# Side-chain recognition between a nanobody and DNA topoisomerase IV

The target is DNA topoisomerase IV from Flavobacteriaceae.

Target sequence: MKKIILLFCAFAMASCYEAKHDCTDFKTGKFVSEVTINGVKKSTTSIRTDALVIETYEGKTDTATIRWVNDCEYILQKLHPKNMAEKQAISIRILTTLEKKYTFEFGIVGSDARQKGTATQIN

Starting nanobody, numbered sequentially: EVQLVESGGGLVQPGRSLTLSCAASGFTVGNKVMGWYRQAPGKQRELVAAIEGSGQYDADSVKGRFTISRDNAKNSIYLQMNSLRPEDTALYYCAAIETEGNWRQYWGQGTQVTVSS

Predicted structure:
Amino acid sequence: MKKIILLFCAFAMASCYEAKHDCTDFKTGKFVSEVTINGVKKSTTSIRTDALVIETYEGKTDTATIRWVNDCEYILQKLHPKNMAEKQAISIRILTTLEKKYTFEFGIVGSDARQKGTATQIN
Amino acid sequence: EVQLVESGGGLVQPGRSLTLSCAASGFTVGNKVMGWYRQAPGKQRELVAAIEGSGQYDADSVKGRFTISRDNAKNSIYLQMNSLRPEDTALYYCAAIETEGNWRQYWGQGTQVTVSS
Repeated sequence: MKKIILLFCAFAMASCYEAKHDCTDFKTGKFVSEVTINGVKKSTTSIRTDALVIETYEGKTDTATIRWVNDCEYILQKLHPKNMAEKQAISIRILTTLEKKYTFEFGIVGSDARQKGTATQIN
Repeated sequence: EVQLVESGGGLVQPGRSLTLSCAASGFTVGNKVMGWYRQAPGKQRELVAAIEGSGQYDADSVKGRFTISRDNAKNSIYLQMNSLRPEDTALYYCAAIETEGNWRQYWGQGTQVTVSS
């Protein structure tokens, strides 16, 4: 699944490639994310700005604040949590990046339980 | 064409209040995600308040002091700023997010708020 892009040296440099791992390419944009929760795949579309993520699912929108704690890790907090579970912040850590895609893990802040997902930037 | 025009900035003394206004044209504010941002000299721009539907957000730095609101009849949003402090001095921007089609974020030109004795 991982592709290695090698960038290197002299005239032989055109043949040298190095895998690019740059989480900052994903700070903003429109994304399609896939996660598996309790054996069920879920796909959502979101718009990510410098401070907000607007997620759409089955024709409904839900908005969260986004805060980057480092280049590859961000925290989401629901703008209007409907219950106590939704008041909990979610930590997302980008694990690998390739072109317009990244893999990530996520979980409630302060919990050891982590789940995985993928995201594709679509514009 | 979409425009956002801020007004209401000015020079005020600490502890006073100001109300900022943002009049929108070219789209309807009623069901959009909109927000107020500020940028102080030498600092990064930060979101201070946002509104979506009936729900509201205010940043920890202004919690309890700033309140965002919307008036659909005037196609406008507002920022009520109470108990102003010198650290609230900044250029304040209105922003709106277009979510249909290719998404865009629109910005106003900003209105200066200066809190000083």

All complex structures and effects on binding described here are computed rather than measured.

## 1. Thr99Asn

The CDR3 mutation Thr99Asn is predicted to be neutral, so the starting design remains the current lead. Threonine rests against the target's Ile47 and Ile54, whereas asparagine only grazes these residues and Thr61. Close packing at this position appears to contribute little.

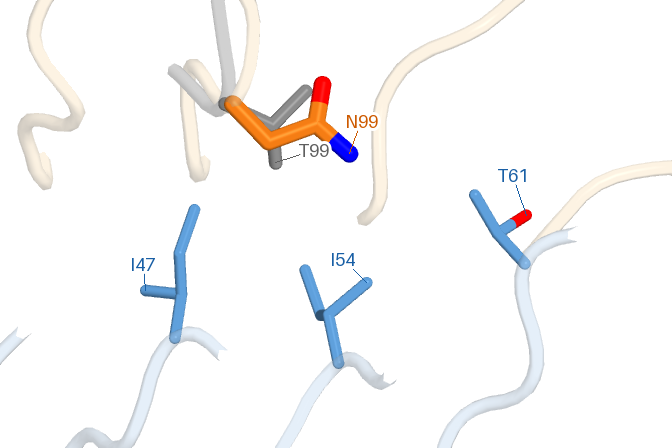
Thr99Asn near target Ile47, Ile54 and Thr61, with the old side chain in gray, the new one in orange and target residues in blue. Here and below, any dashes link polar atoms that lie close in one sampled model; the description keeps to bonds found in a majority of the models.

## 2. Trp103Phe

With Trp103Phe in CDR3, the nanobody is predicted to bind far more weakly, and the mutation is dropped. Tryptophan covers the target's strand residues Gly29, Lys30 and Ile47. The mutant cannot be placed reliably on the target, perhaps because the smaller ring fails to span this patch.

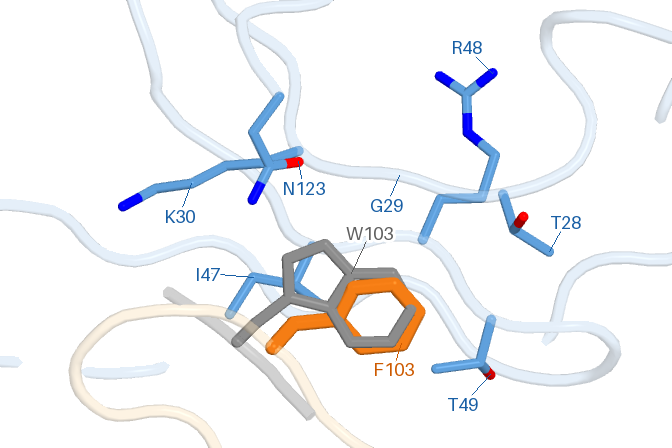
Trp103Phe with nearby target residues, including Gly29, Lys30 and Ile47.

## 3. Ser54Gly and Asn102Asp

Together, Ser54Gly in CDR2 and Asn102Asp in CDR3 are predicted to be strongly beneficial, and the double mutant becomes the current lead. Neither original residue has a steady contact, while Gly54 and Asp102 merely brush the target's His80 and Asn123, respectively.

More changes nearby. Binder Glu52 now lies against target His80 and hydrogen-bonds to it, and the backbone of binder Gln56 bonds to the same histidine, although binder Thr99 loses its packing with target Ile54. Glycine's flexibility may let CDR2 settle around His80, but neither mutation is tested alone, so the credit cannot be divided.

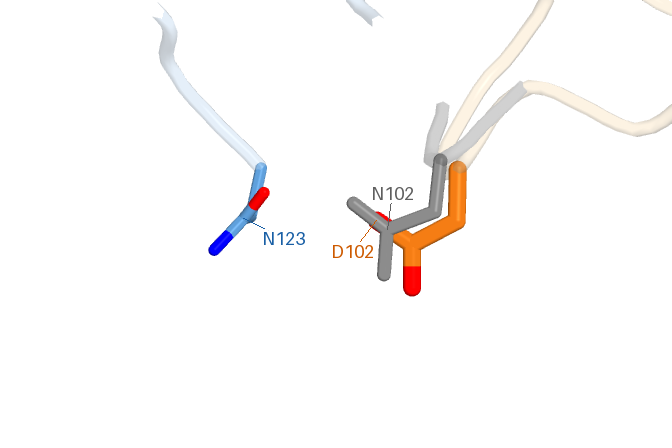
Asn102Asp beside target Asn123.

## 4. Gln56Asn

Gln56Asn, in CDR2, leaves predicted binding essentially unchanged and is not carried forward. Both residues hydrogen-bond to target His80 through their backbone, which probably explains why shortening the side chain matters so little.

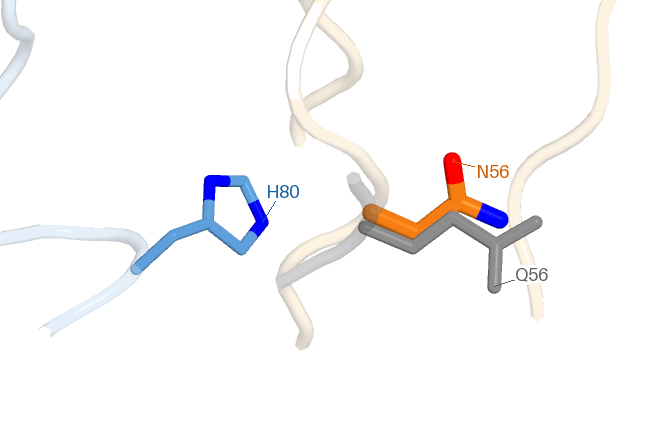
Gln56Asn beside target His80.

## 5. Tyr57Asn

The CDR2 mutant Tyr57Asn is predicted to bind more tightly and takes over as the current lead. Tyrosine lies against the target's Thr65 and Leu79, whereas asparagine has no steady partner. The backbone bond from binder Gln56 to target His80 also disappears.

In exchange, binder Ala50 meets target Leu52 and Leu79, and binder Glu52 bonds to the backbone of target Thr63. Removing the ring seems to let its neighbors approach more closely.

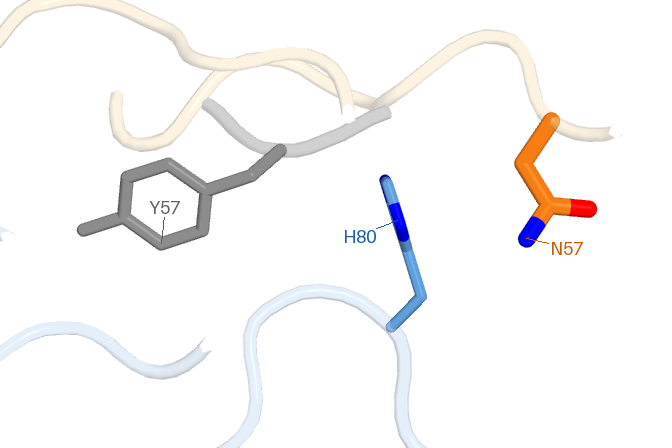
Tyr57Asn near target His80, with the previous binder superimposed on the new pose.

## 6. Gln105Leu

A neutral effect is predicted for Gln105Leu in CDR3, and glutamine stays. It sits against the target's loop residue Thr49, which leucine only skims, and binder Trp103 also loses contact with Thr49 in the mutant. Since leucine is tolerated, the glutamine amide appears dispensable.

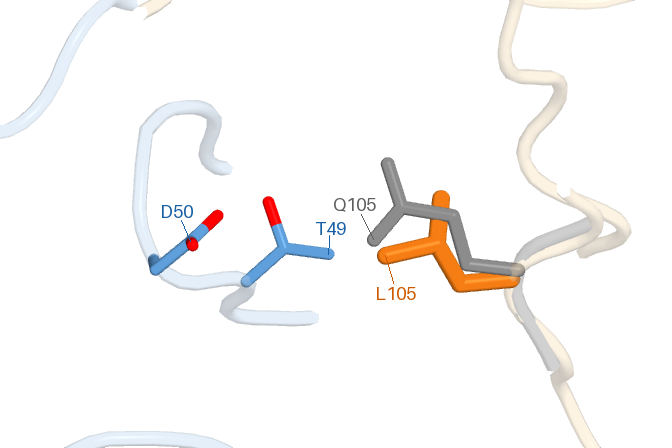
Gln105Leu near target Thr49 and Asp50.

## 7. Glu52Thr

Glu52Thr in CDR2 is predicted to be strongly deleterious and is discarded. Despite the nearby negative charge of target Asp62, glutamate both contacts and hydrogen-bonds to target Thr63 and His80. Threonine retains only the packing with Thr63 and the bond to His80.

Binder Ala50 also separates from target Leu52 and Leu79. New contacts from binder Gly55 to target His80 and from binder Asn57 to target Leu79 apparently do not compensate.

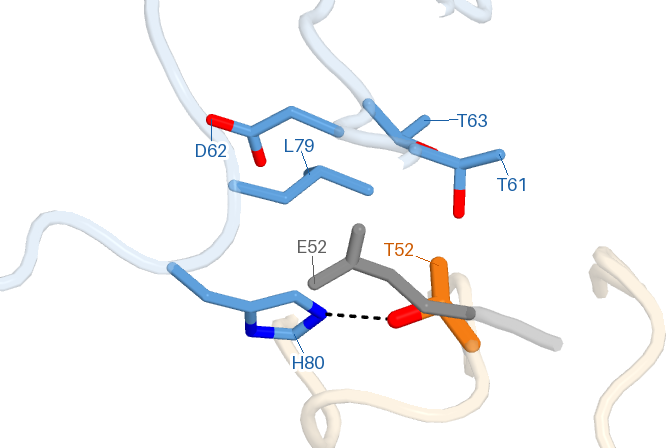
Glu52Thr among target Thr61, Asp62, Thr63, Leu79 and His80.

## 8. Gln105Thr

The CDR3 mutant Gln105Thr is predicted to bind much more weakly, leaving the current lead in place. No dependable complex emerges to show what becomes of the contact with target Thr49. Given the tolerance for leucine, threonine's shorter reach or its branching next to the backbone is a likelier cause than loss of the amide.

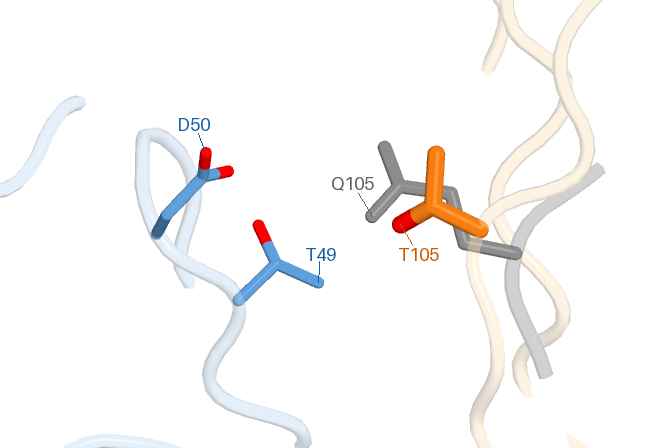
Gln105Thr near target Thr49 and Asp50, with the mutant superimposed on the earlier design's pose.

## 9. Ala50Gln

Ala50Gln, in CDR2, is predicted to be highly deleterious, so alanine is retained. Its methyl group fits against the target's Leu52 and Leu79, while the mutant has no well-defined binding mode. A longer, polar side chain is probably hard to accommodate between these hydrophobic residues.

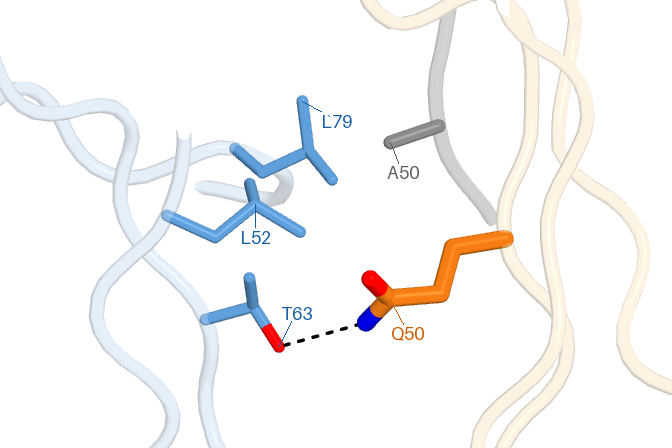
Ala50Gln near target Leu52, Thr63 and Leu79.

## 10. Asn57Phe

With Asn57Phe in CDR2, the nanobody is predicted to bind more weakly, and asparagine stays. Phenylalanine restores the tyrosine pattern: its ring meets target Thr65 and Leu79, and binder Gln56 regains its backbone bond to target His80. Meanwhile, binder Ala50 leaves the target leucines, and binder Glu52 loses its bond to the target Thr63 backbone. The similar behavior of both rings implicates their bulk rather than tyrosine's hydroxyl.

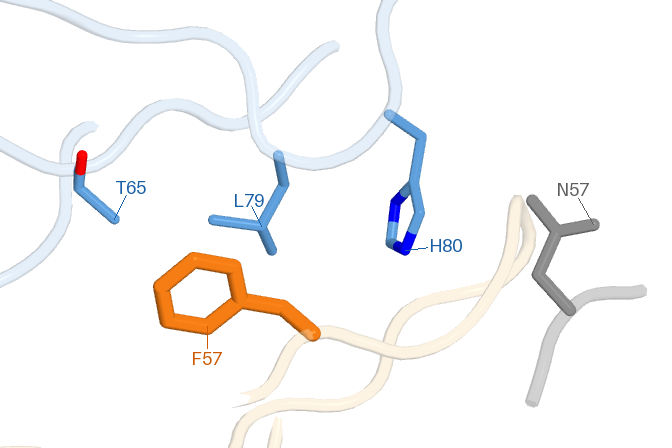
Asn57Phe near target Thr65, Leu79 and His80, with the previous binder superimposed on the new pose.

## 11. Glu52Met

Much weaker binding is predicted for the CDR2 mutant Glu52Met, which is set aside. Its placement on the target is uncertain. Methionine roughly matches glutamate in length but lacks the carboxylate, suggesting that the hydrogen bonds to target Thr63 and His80 matter more than simply filling the space.

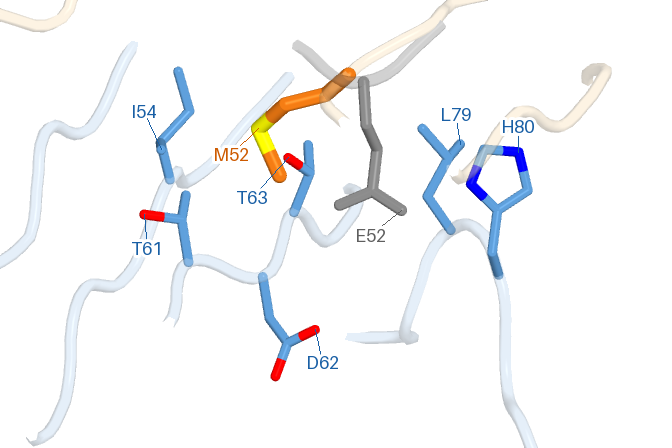
Glu52Met near target Asp62, Thr63 and His80, with the mutant superimposed on the earlier design's pose.

## 12. Glu98Asp

Glu98Asp in CDR3 is predicted to be strongly deleterious and is not kept. Glu98 has no steady contact with the target, and the mutant yields no reliable complex, so contacts do not explain the result. An effect on the loop's shape is possible.

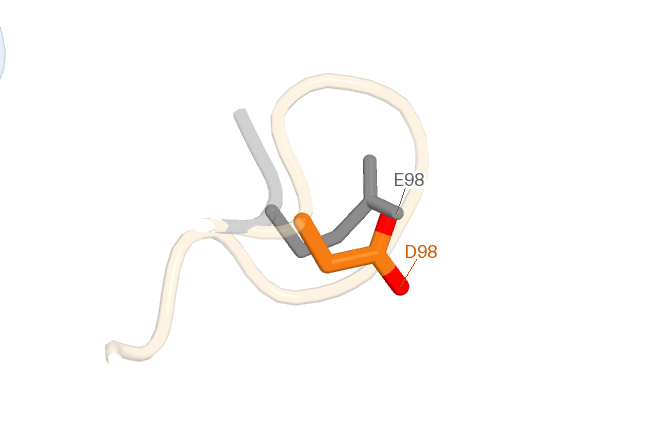
Glu98Asp, with no target residue close enough to be shown.

## 13. Glu52Arg

The CDR2 mutant Glu52Arg is predicted to bind far more weakly, and the current lead stands. Arginine forms a salt bridge with target Asp62 and a hydrogen bond to the backbone of target Thr61. However, it gives up the target's Thr63 and His80 and brings positive charge close to its Lys82. The salt bridge appears to be a poor exchange.

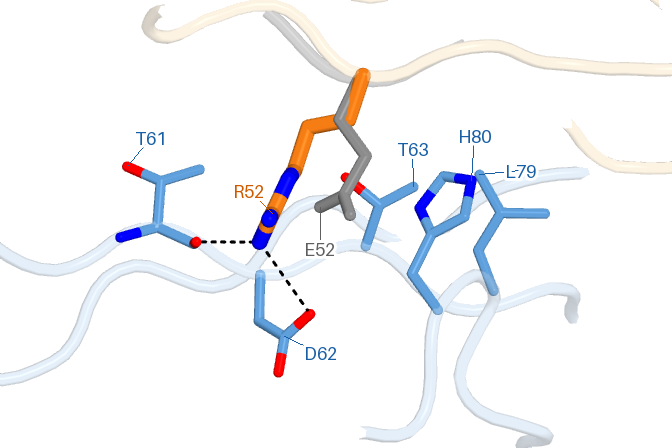
Glu52Arg among target Thr61, Asp62, Thr63, Leu79 and His80.

## 14. Ala50Tyr and Ala59Glu

Combining Ala50Tyr and Ala59Glu in CDR2 is predicted to be highly deleterious, and neither is retained. In the current lead, Ala50 nestles against target Leu52 and Leu79, while Ala59 just reaches target His80. The double mutant cannot be positioned with confidence. Crowding by tyrosine is plausible, but the added charge could also be responsible.

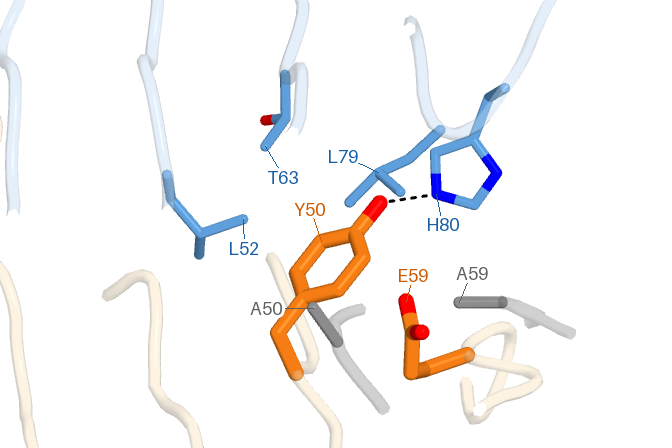
Ala50Tyr and Ala59Glu near target Leu52, Thr63, Leu79 and His80.

## 15. Ala50Leu

For Ala50Leu in CDR2, the prediction is much weaker binding, so alanine stays. Leucine should suit the target's Leu52 and Leu79 chemically, yet no trustworthy complex results. With both polar glutamine and nonpolar leucine disfavored, size is the likely constraint.

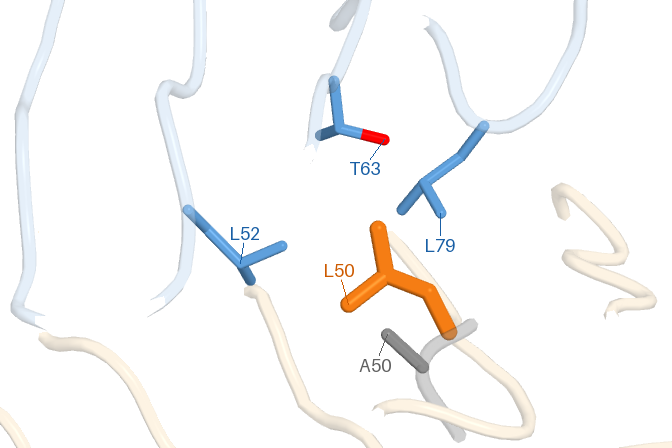
Ala50Leu near target Leu52, Thr63 and Leu79.

## 16. Glu52Asp

The CDR2 mutant Glu52Asp is predicted to bind more tightly and becomes the current lead. Aspartate keeps the packing and hydrogen bonding with target Thr63 and His80, apart from the bond to the Thr63 backbone, and remains near target Asp62. It also meets target Leu79, while binder Asn57 now rests against that leucine and bonds to its backbone. A carboxylate on a shorter side chain may draw CDR2 closer to this target loop.

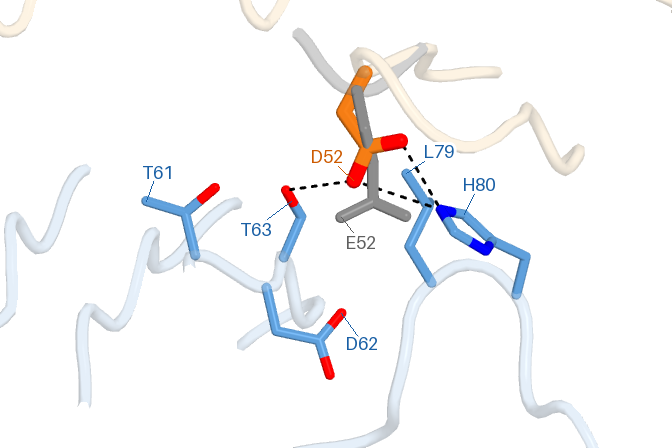
Glu52Asp among target Thr61, Asp62, Thr63, Leu79 and His80.

## The final design and the target's preferences

The best design of the series carries Glu52Asp, Ser54Gly, Tyr57Asn and Asn102Asp. It is predicted to bind far more tightly than the start, through a confidently modelled interface.

Final sequence: EVQLVESGGGLVQPGRSLTLSCAASGFTVGNKVMGWYRQAPGKQRELVAAIDGGGQNDADSVKGRFTISRDNAKNSIYLQMNSLRPEDTALYYCAAIETEGDWRQYWGQGTQVTVSS

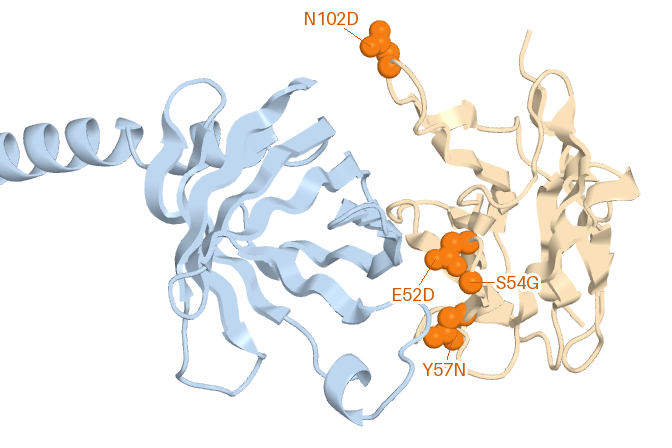
The final complex, with the target in pale blue, the binder in pale orange and side chains that differ from the start as orange spheres.

The predictions favor a compact CDR2 against the target's Leu79–His80 loop. Binder position 52 does best with a short acidic side chain that hydrogen-bonds to target Thr63 and His80. Position 50 favors a small alanine against the target leucines, and position 57 prefers asparagine to an aromatic ring. Gly54 and Asp102 are supported only as a pair.

In CDR3, the predictions favor the broad ring of Trp103 over target Gly29, Lys30, Ile47 and Asn123, along with glutamate at binder position 98 and glutamine or leucine at 105. Binder Val33, Tyr37, Leu47 and Ile97 supply further packing across target Ala51, Leu52 and Ile54, although no mutant tests them.

The binder changes predicted to be most deleterious are larger residues at 50, loss of the carboxylate at 52, aspartate at 98, phenylalanine at 103 and threonine at 105.